# Side-chain swaps in a minibinder against a bacterial STAS domain

The binder covered a mostly helical face of a bacterial STAS domain protein, where leucine, valine and methionine side chains lay among serines, amides and basic residues. All structures were modelled, and every effect on binding is a prediction drawn from them, not a measurement.

Target sequence: MLSPKVELRTEQGILYAEFWDCLRLDPAPVKDLLSKYKTAAAEGSRPDLIIDFSGVTFAGSAALSGFVNLQRTCRQNGGRILLCNLEPTVSEAFRLSRLDSMFSFVADPPAAFQALDA

Starting binder, 91 residues: MIKIKRVTVKGYRVEVEFTDGKVFAFSTERVGGIPVSFEEGSDPFEFFDNADEAFESAGKEEEMDDWVNLLFSDDEDETQEAINILKELAQ

Predicted complex (target, then binder):
Amino acid sequence: MLSPKVELRTEQGILYAEFWDCLRLDPAPVKDLLSKYKTAAAEGSRPDLIIDFSGVTFAGSAALSGFVNLQRTCRQNGGRILLCNLEPTVSEAFRLSRLDSMFSFVADPPAAFQALDA
Amino acid sequence: MIKIKRVTVKGYRVEVEFTDGKVFAFSTERVGGIPVSFEEGSDPFEFFDNADEAFESAGKEEEMDDWVNLLFSDDEDETQEAINILKELAQ
Repeated sequence: MLSPKVELRTEQGILYAEFWDCLRLDPAPVKDLLSKYKTAAAEGSRPDLIIDFSGVTFAGSAALSGFVNLQRTCRQNGGRILLCNLEPTVSEAFRLSRLDSMFSFVADPPAAFQALDA
Repeated sequence: MIKIKRVTVKGYRVEVEFTDGKVFAFSTERVGGIPVSFEEGSDPFEFFDNADEAFESAGKEEEMDDWVNLLFSDDEDETQEAINILKELAQ
């Protein structure tokens, strides 16, 4: 990979993830995010995670496993995961599998930071 | 520690009973390309919490991420392998 498809950084004291060049979100960027999140949490970061789906217009069903593993890891660390800026086609994948109850969906990043009292 | 008590497979329906008495069911019928869909009333949050504990009880906590990847794979043979792993844990 010449450049990462996912970025994880700290914004307002909270872990914040964005996907780049992911019109179709494949499993690999989500697995990379899981690895980055585990490293950040092991280094002592606050365990909450905001994932910004801006620019993602489709998520393949195989990418769902990465989000399940993210949620499991985040919950085990005592954190919350919030998903924002989802296009309807992307949120549909969660709903069709009935995984939507595992996640918190908010409209945009300001709503996500407000939900976490940032 | 929670373990898998029984796994029942009938057609595409997979039912998992845990030793705490909780029962969950999901379908592996690929409708719209979705490899797994949980039945109404089967909370995936609780299912994966129980599955995590069952893998830990078996000394296989390090395998849980990979098992989830198999379950949601685009490859039906890998999804079937994930189901077979559940059956092996249900001894």

Swaps always refer to the binder, and target residues are identified as such.

## F45K

Binder F45, in the first helix, lay against target Q71, R75 and M102. With lysine there, predicted affinity rose, and the swap was kept. K45 retained only the packing against target R75 and brought two positive charges close together, so the contacts did not explain the gain.

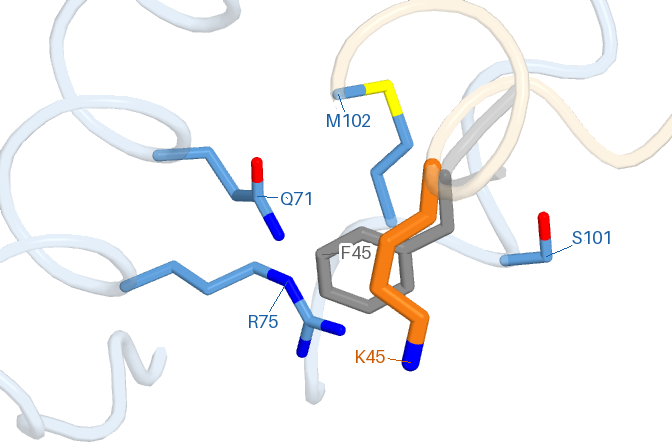
F45K beside target Q71, R75 and M102, with the old side chain gray, the new one orange and target residues blue. Only one of the repeated predictions is pictured each time, with dashes for its possible hydrogen bonds; a bond that most other predictions lack is treated as absent in the text.

## G32F/K45E

Binder loop residue G32 had no consistent partner, while K45 sat against target R75. The modelled interaction got stronger, and both swaps were carried forward. F32 reached target L96, and E45 formed a salt bridge with target R75 and a hydrogen bond to target Q71. Added nonpolar contact and complementary charge may both have helped.

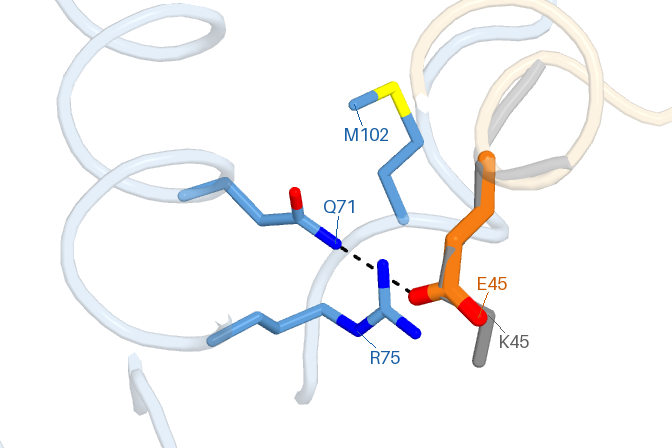
K45E with target Q71, R75 and M102.

## F72Q

In the binder's second helix, F72 touched target L64, S65, V68 and L99. Predicted affinity fell sharply with glutamine, and the swap was dropped. Q72 touched only target S65, and binder F32, S37 and F38 lost contacts with target L96 and S97. The ring probably filled a hydrophobic patch and helped seat the loop.

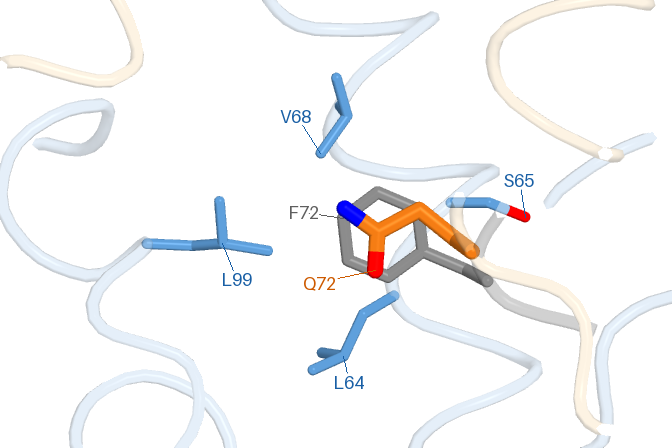
F72Q among target L64, S65, V68 and L99.

## D49A

Binder D49, in the first helix, formed a salt bridge with target R75. Alanine left predicted affinity about the same and was not adopted. A49 only grazed the arginine, but binder E45 also paired with it, which may have made this bridge dispensable.

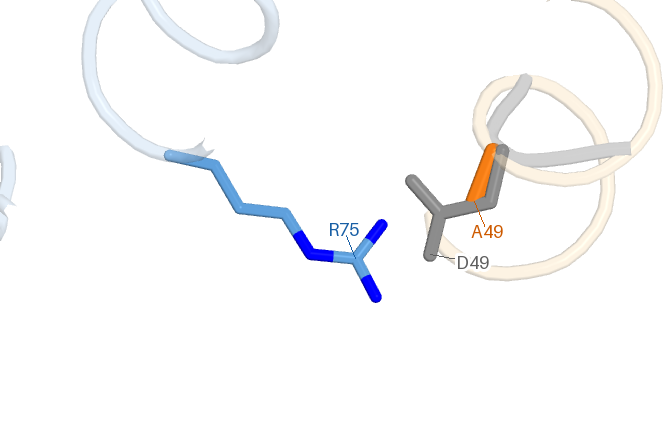
D49A next to target R75.

## M64A/D74E

Binder M64, in the second helix, rested on target R72, and loop residue D74 hydrogen-bonded to target S61. The mutant was disfavored by the calculation and set aside. A64 hardly reached target R72, although binder V68 now touched it, and E74 lay against target A62 in place of the hydrogen bond. Either loss could have been responsible.

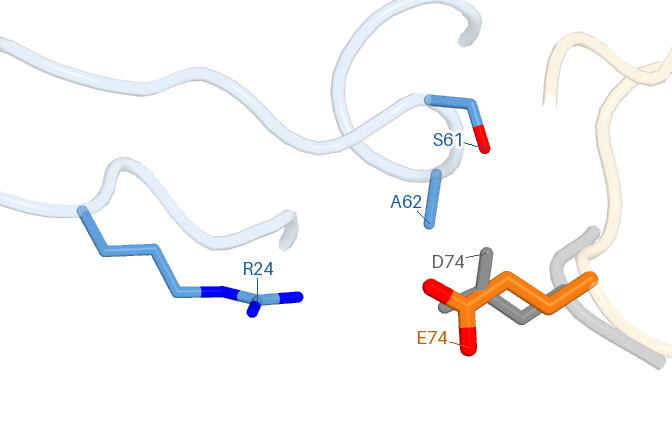
D74E near target R24, S61 and A62.

## R6K/E29K/P35A

Binder R6, in the first strand, and E29, in a loop, had no lasting target contacts, whereas loop residue P35 touched target S61. The modelled interface improved, making this the best design so far. Neither lysine engaged the target, but the A35 backbone hydrogen-bonded to target S61, replacing a bond from binder G33. Binder I34 gained target S61 and L64, while F72 left that leucine and made a backbone bond to the serine. Removing proline frees a backbone NH, a plausible cause, although P35A was not tested alone.

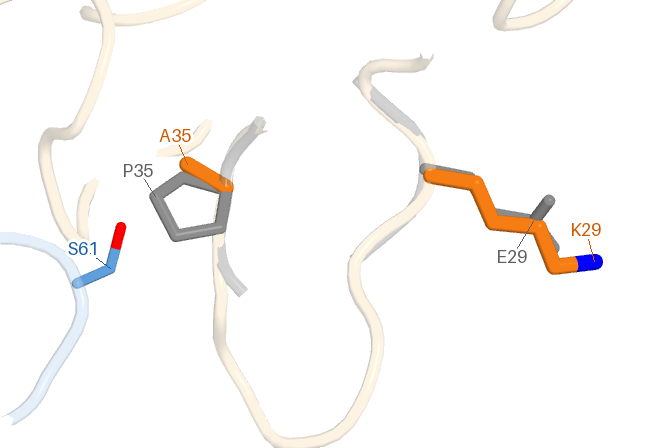
P35A and E29K with target S61.

## F38Y/E39K/E45N

Binder loop residue F38 shared a backbone hydrogen bond with target S97 and touched target L99. E39 brushed target R98, and E45 engaged target Q71 and R75. Predicted affinity was lower, and the swaps were discarded. Y38 and K39 made no steady contacts, and binder I34 lost three partners. N45 kept the hydrogen bond and touched target R75 and M102 but could not form a salt bridge. The missing charge pair or the loosened loop may account for the decline.

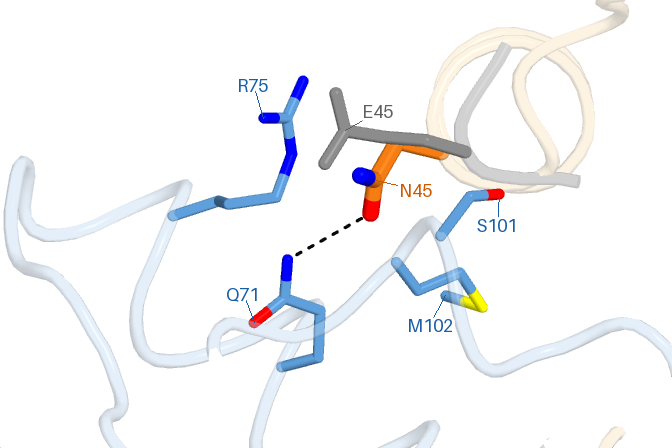
E45N beside target Q71, R75 and M102.

## N69D

Binder N69, in the second helix, hydrogen-bonded to target S65 and N69. The calculation showed no clear preference for aspartate, so asparagine stayed. D69 kept the serine bond and replaced the other with a salt bridge to target K31, apparently an even trade.

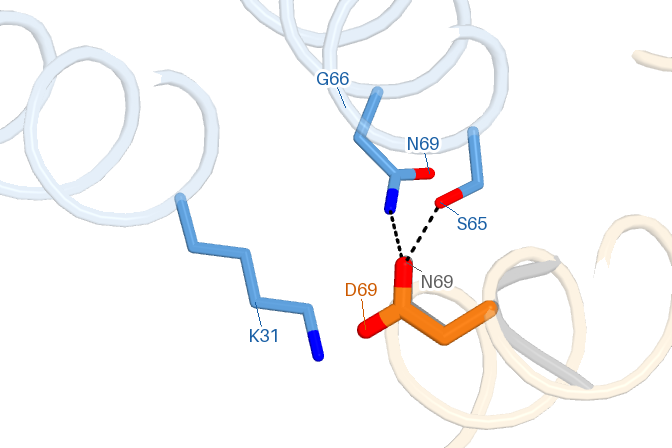
N69D with target K31, S65 and N69.

## E39N/E40Y

Binder loop residues E39 and E40 only skimmed target R98. Predicted affinity was essentially unchanged, and neither swap was retained. N39 and Y40 made equally marginal contact, suggesting that these positions contributed little.

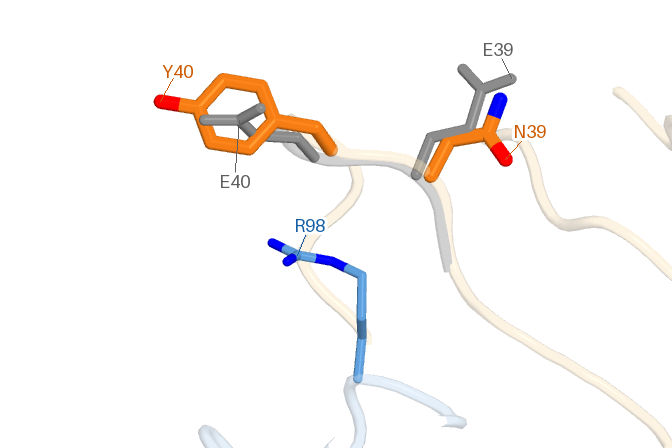
E39N and E40Y near target R98.

## N69Y

Tyrosine replaced binder N69, the hydrogen-bond partner of target S65 and N69. The modelled interaction was about as strong as before, and the best design so far stood. Y69 lay against target K31, S65 and N69, while binder I34 lost target A93. Packing seemed to compensate for the hydrogen bonds.

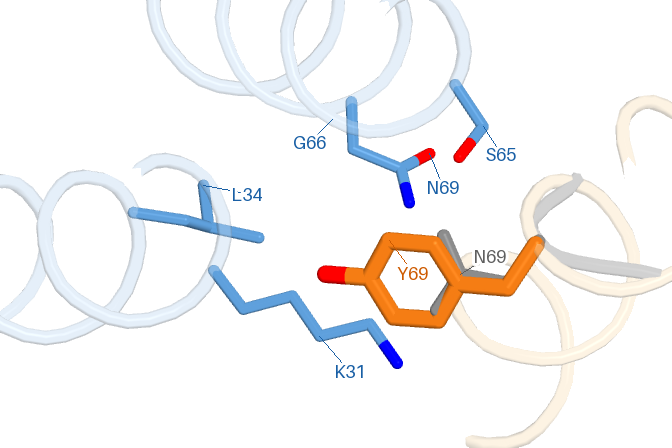
N69Y among target K31, L34, S65 and N69.

## A35P/D52E/N69D

The binder's A35 backbone bonded to target S61, D52 in the first helix engaged target R72 and Q76, and N69 bonded to target S65 and N69. The modelled interface deteriorated, and the mutant was dropped. E52 preserved the salt bridge and hydrogen bond, and D69 again paired with target K31. P35 lost its backbone bond, the neighboring contacts largely reverted to their earlier pattern, and binder F48 left target R72. Since N69D alone was neutral, proline was the likeliest cause, though D52E could not be excluded.

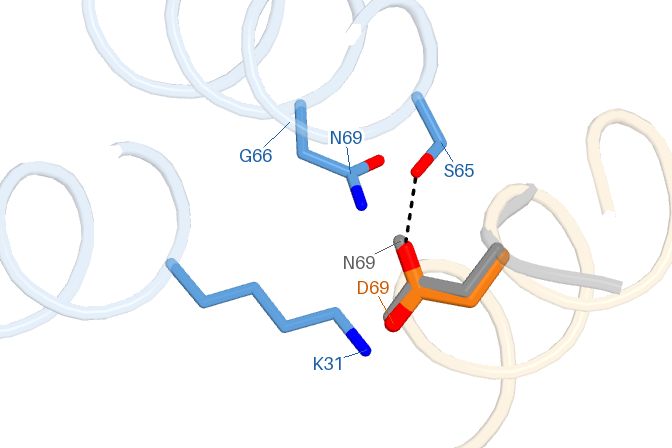
N69D beside target K31, S65, G66 and N69.

## F38Y/M64E/F72H

Binder F38 contacted target S97 and L99, and M64 touched target R72. F72 packed against target S65, V68 and L99, with backbone bonds to target S61 and A62. Predicted affinity fell, and no swap was kept. Y38 held its contacts this time and E64 added a salt bridge to target R72, but H72 lost target A62, V68 and L99. Binder I34 and D52 also shed contacts. As with glutamine, a polar residue at position 72 probably suited the hydrophobic patch poorly.

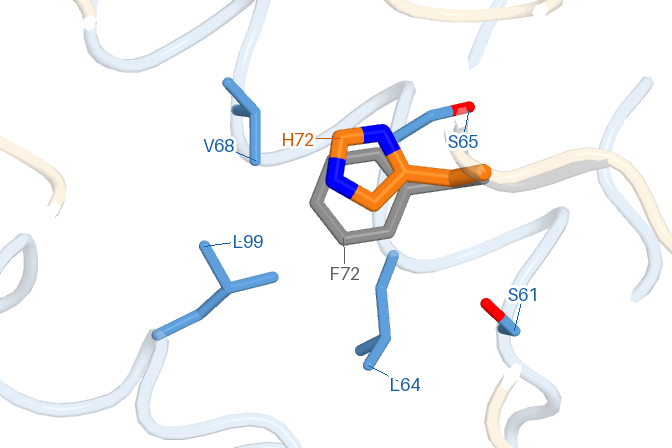
F72H with target S61, L64, S65, V68 and L99.

## E45W/F48Y/M64V

Binder E45 engaged target Q71 and R75, its helix neighbor F48 covered target V68, R72 and M102, and M64 touched target R72. The calculation strongly disfavored this mutant, which was discarded. The binder shifted, none of the new residues held a contact, and binder I34, S37 and F38 lost contacts with target A93 and S97. Extra bulk on the first helix may have displaced it, but no single swap could be blamed.

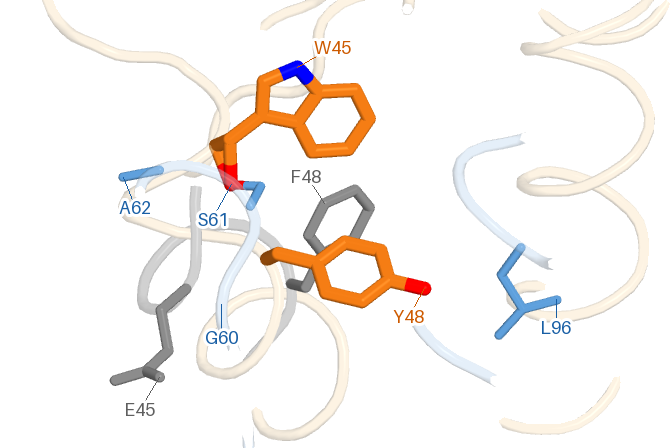
E45W and F48Y, with the previous binder overlaid on the mutant's pose, near target G60, S61, A62 and L96.

## I34K/N69E/F72G

Binder loop residue I34 nestled among target S61, L64, A93, L96 and S97. Binder N69 bonded to target S65 and N69, and F72 contacted target S61, A62, S65, V68 and L99. Predicted affinity was far lower, and the swaps were abandoned. The binder could not be placed reliably, so new contacts were unknown. Removing two large hydrophobic side chains was a likelier cause than altering position 69, which had tolerated other swaps.

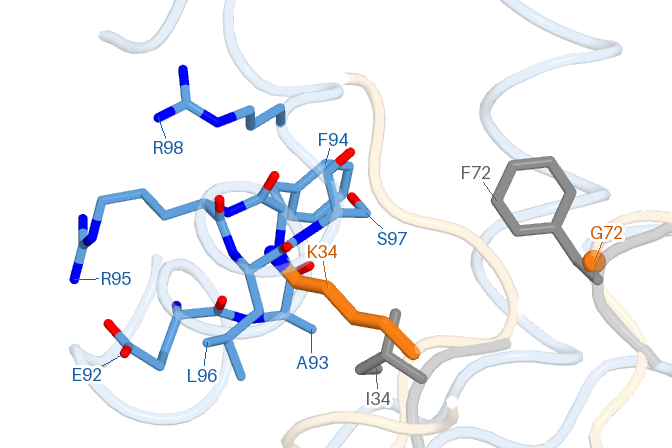
I34K and F72G, overlaid on the earlier design's pose, beside target residues E92 to R98.

## I34V/A35F/D65N

Binder I34 spanned target S61, L64, A93, L96 and S97, and A35 bonded to target S61. D65, in the second helix, formed salt bridges with target K38 and R72 and contacted target N69. The modelled interaction got much weaker, and the mutant was not kept. V34 only brushed the two serines, F35 packed against target S61, and N65 retained just a backbone bond to target N69. Binder F32 and F72 each lost a contact. Reduced loop packing and the missing salt bridges could both have contributed.

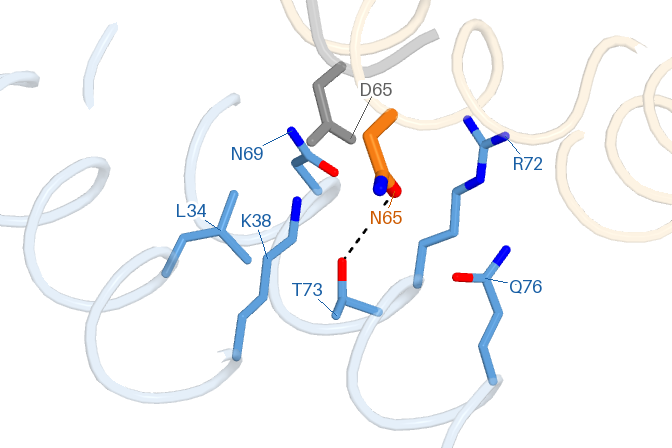
D65N among target K38, N69 and R72.

## S37I

Binder loop residue S37 rested against target S97. Predicted affinity hardly moved with isoleucine, so serine remained. I37 touched target L96, but binder F32 lost that leucine and I34 lost target S61 and L64. The new packing apparently came at the expense of existing contacts.

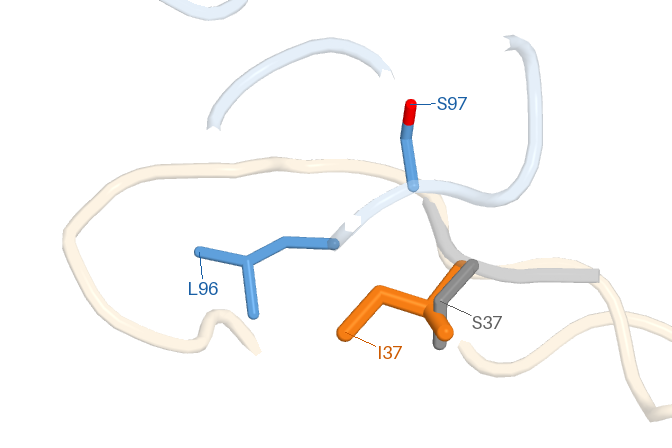
S37I with target L96 and S97.

## The final design

The best design overall carried R6K/E29K/G32F/P35A/F45E. Its predicted affinity was far higher than that of the starting binder, and its interface was modelled with confidence.

Final sequence: MIKIKKVTVKGYRVEVEFTDGKVFAFSTKRVFGIAVSFEEGSDPEEFFDNADEAFESAGKEEEMDDWVNLLFSDDEDETQEAINILKELAQ

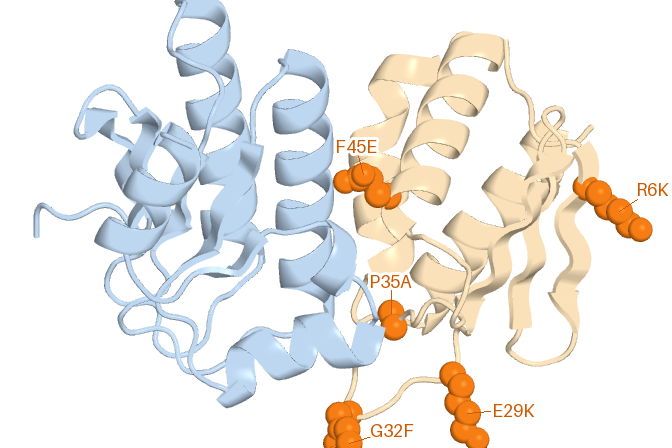
The final complex, with the target pale blue, the binder pale orange and side chains that differ from the start as orange spheres.

## What the predictions favored

The predictions favored a hydrophobic center: binder F72 and F48 over target V68, L99 and M102, with I34 and F32 extending the packing to target L96. In the loop, alanine at 35 and phenylalanine at 38 supplied backbone hydrogen bonds to target S61 and S97. Around this center, acidic binder residues E45, D52 and D65 complemented target R75, R72 and K38. Binder positions 37, 39, 40, 49 and 69 tolerated some changes without gain.

The clearest swap to avoid was a polar replacement for F72. On the evidence of combined swaps only, the calculation also disfavored shortening or charging I34, proline or phenylalanine at 35, bulkier aromatics at 45 and 48, replacing M64, and removing the negative charge at 45 or 65.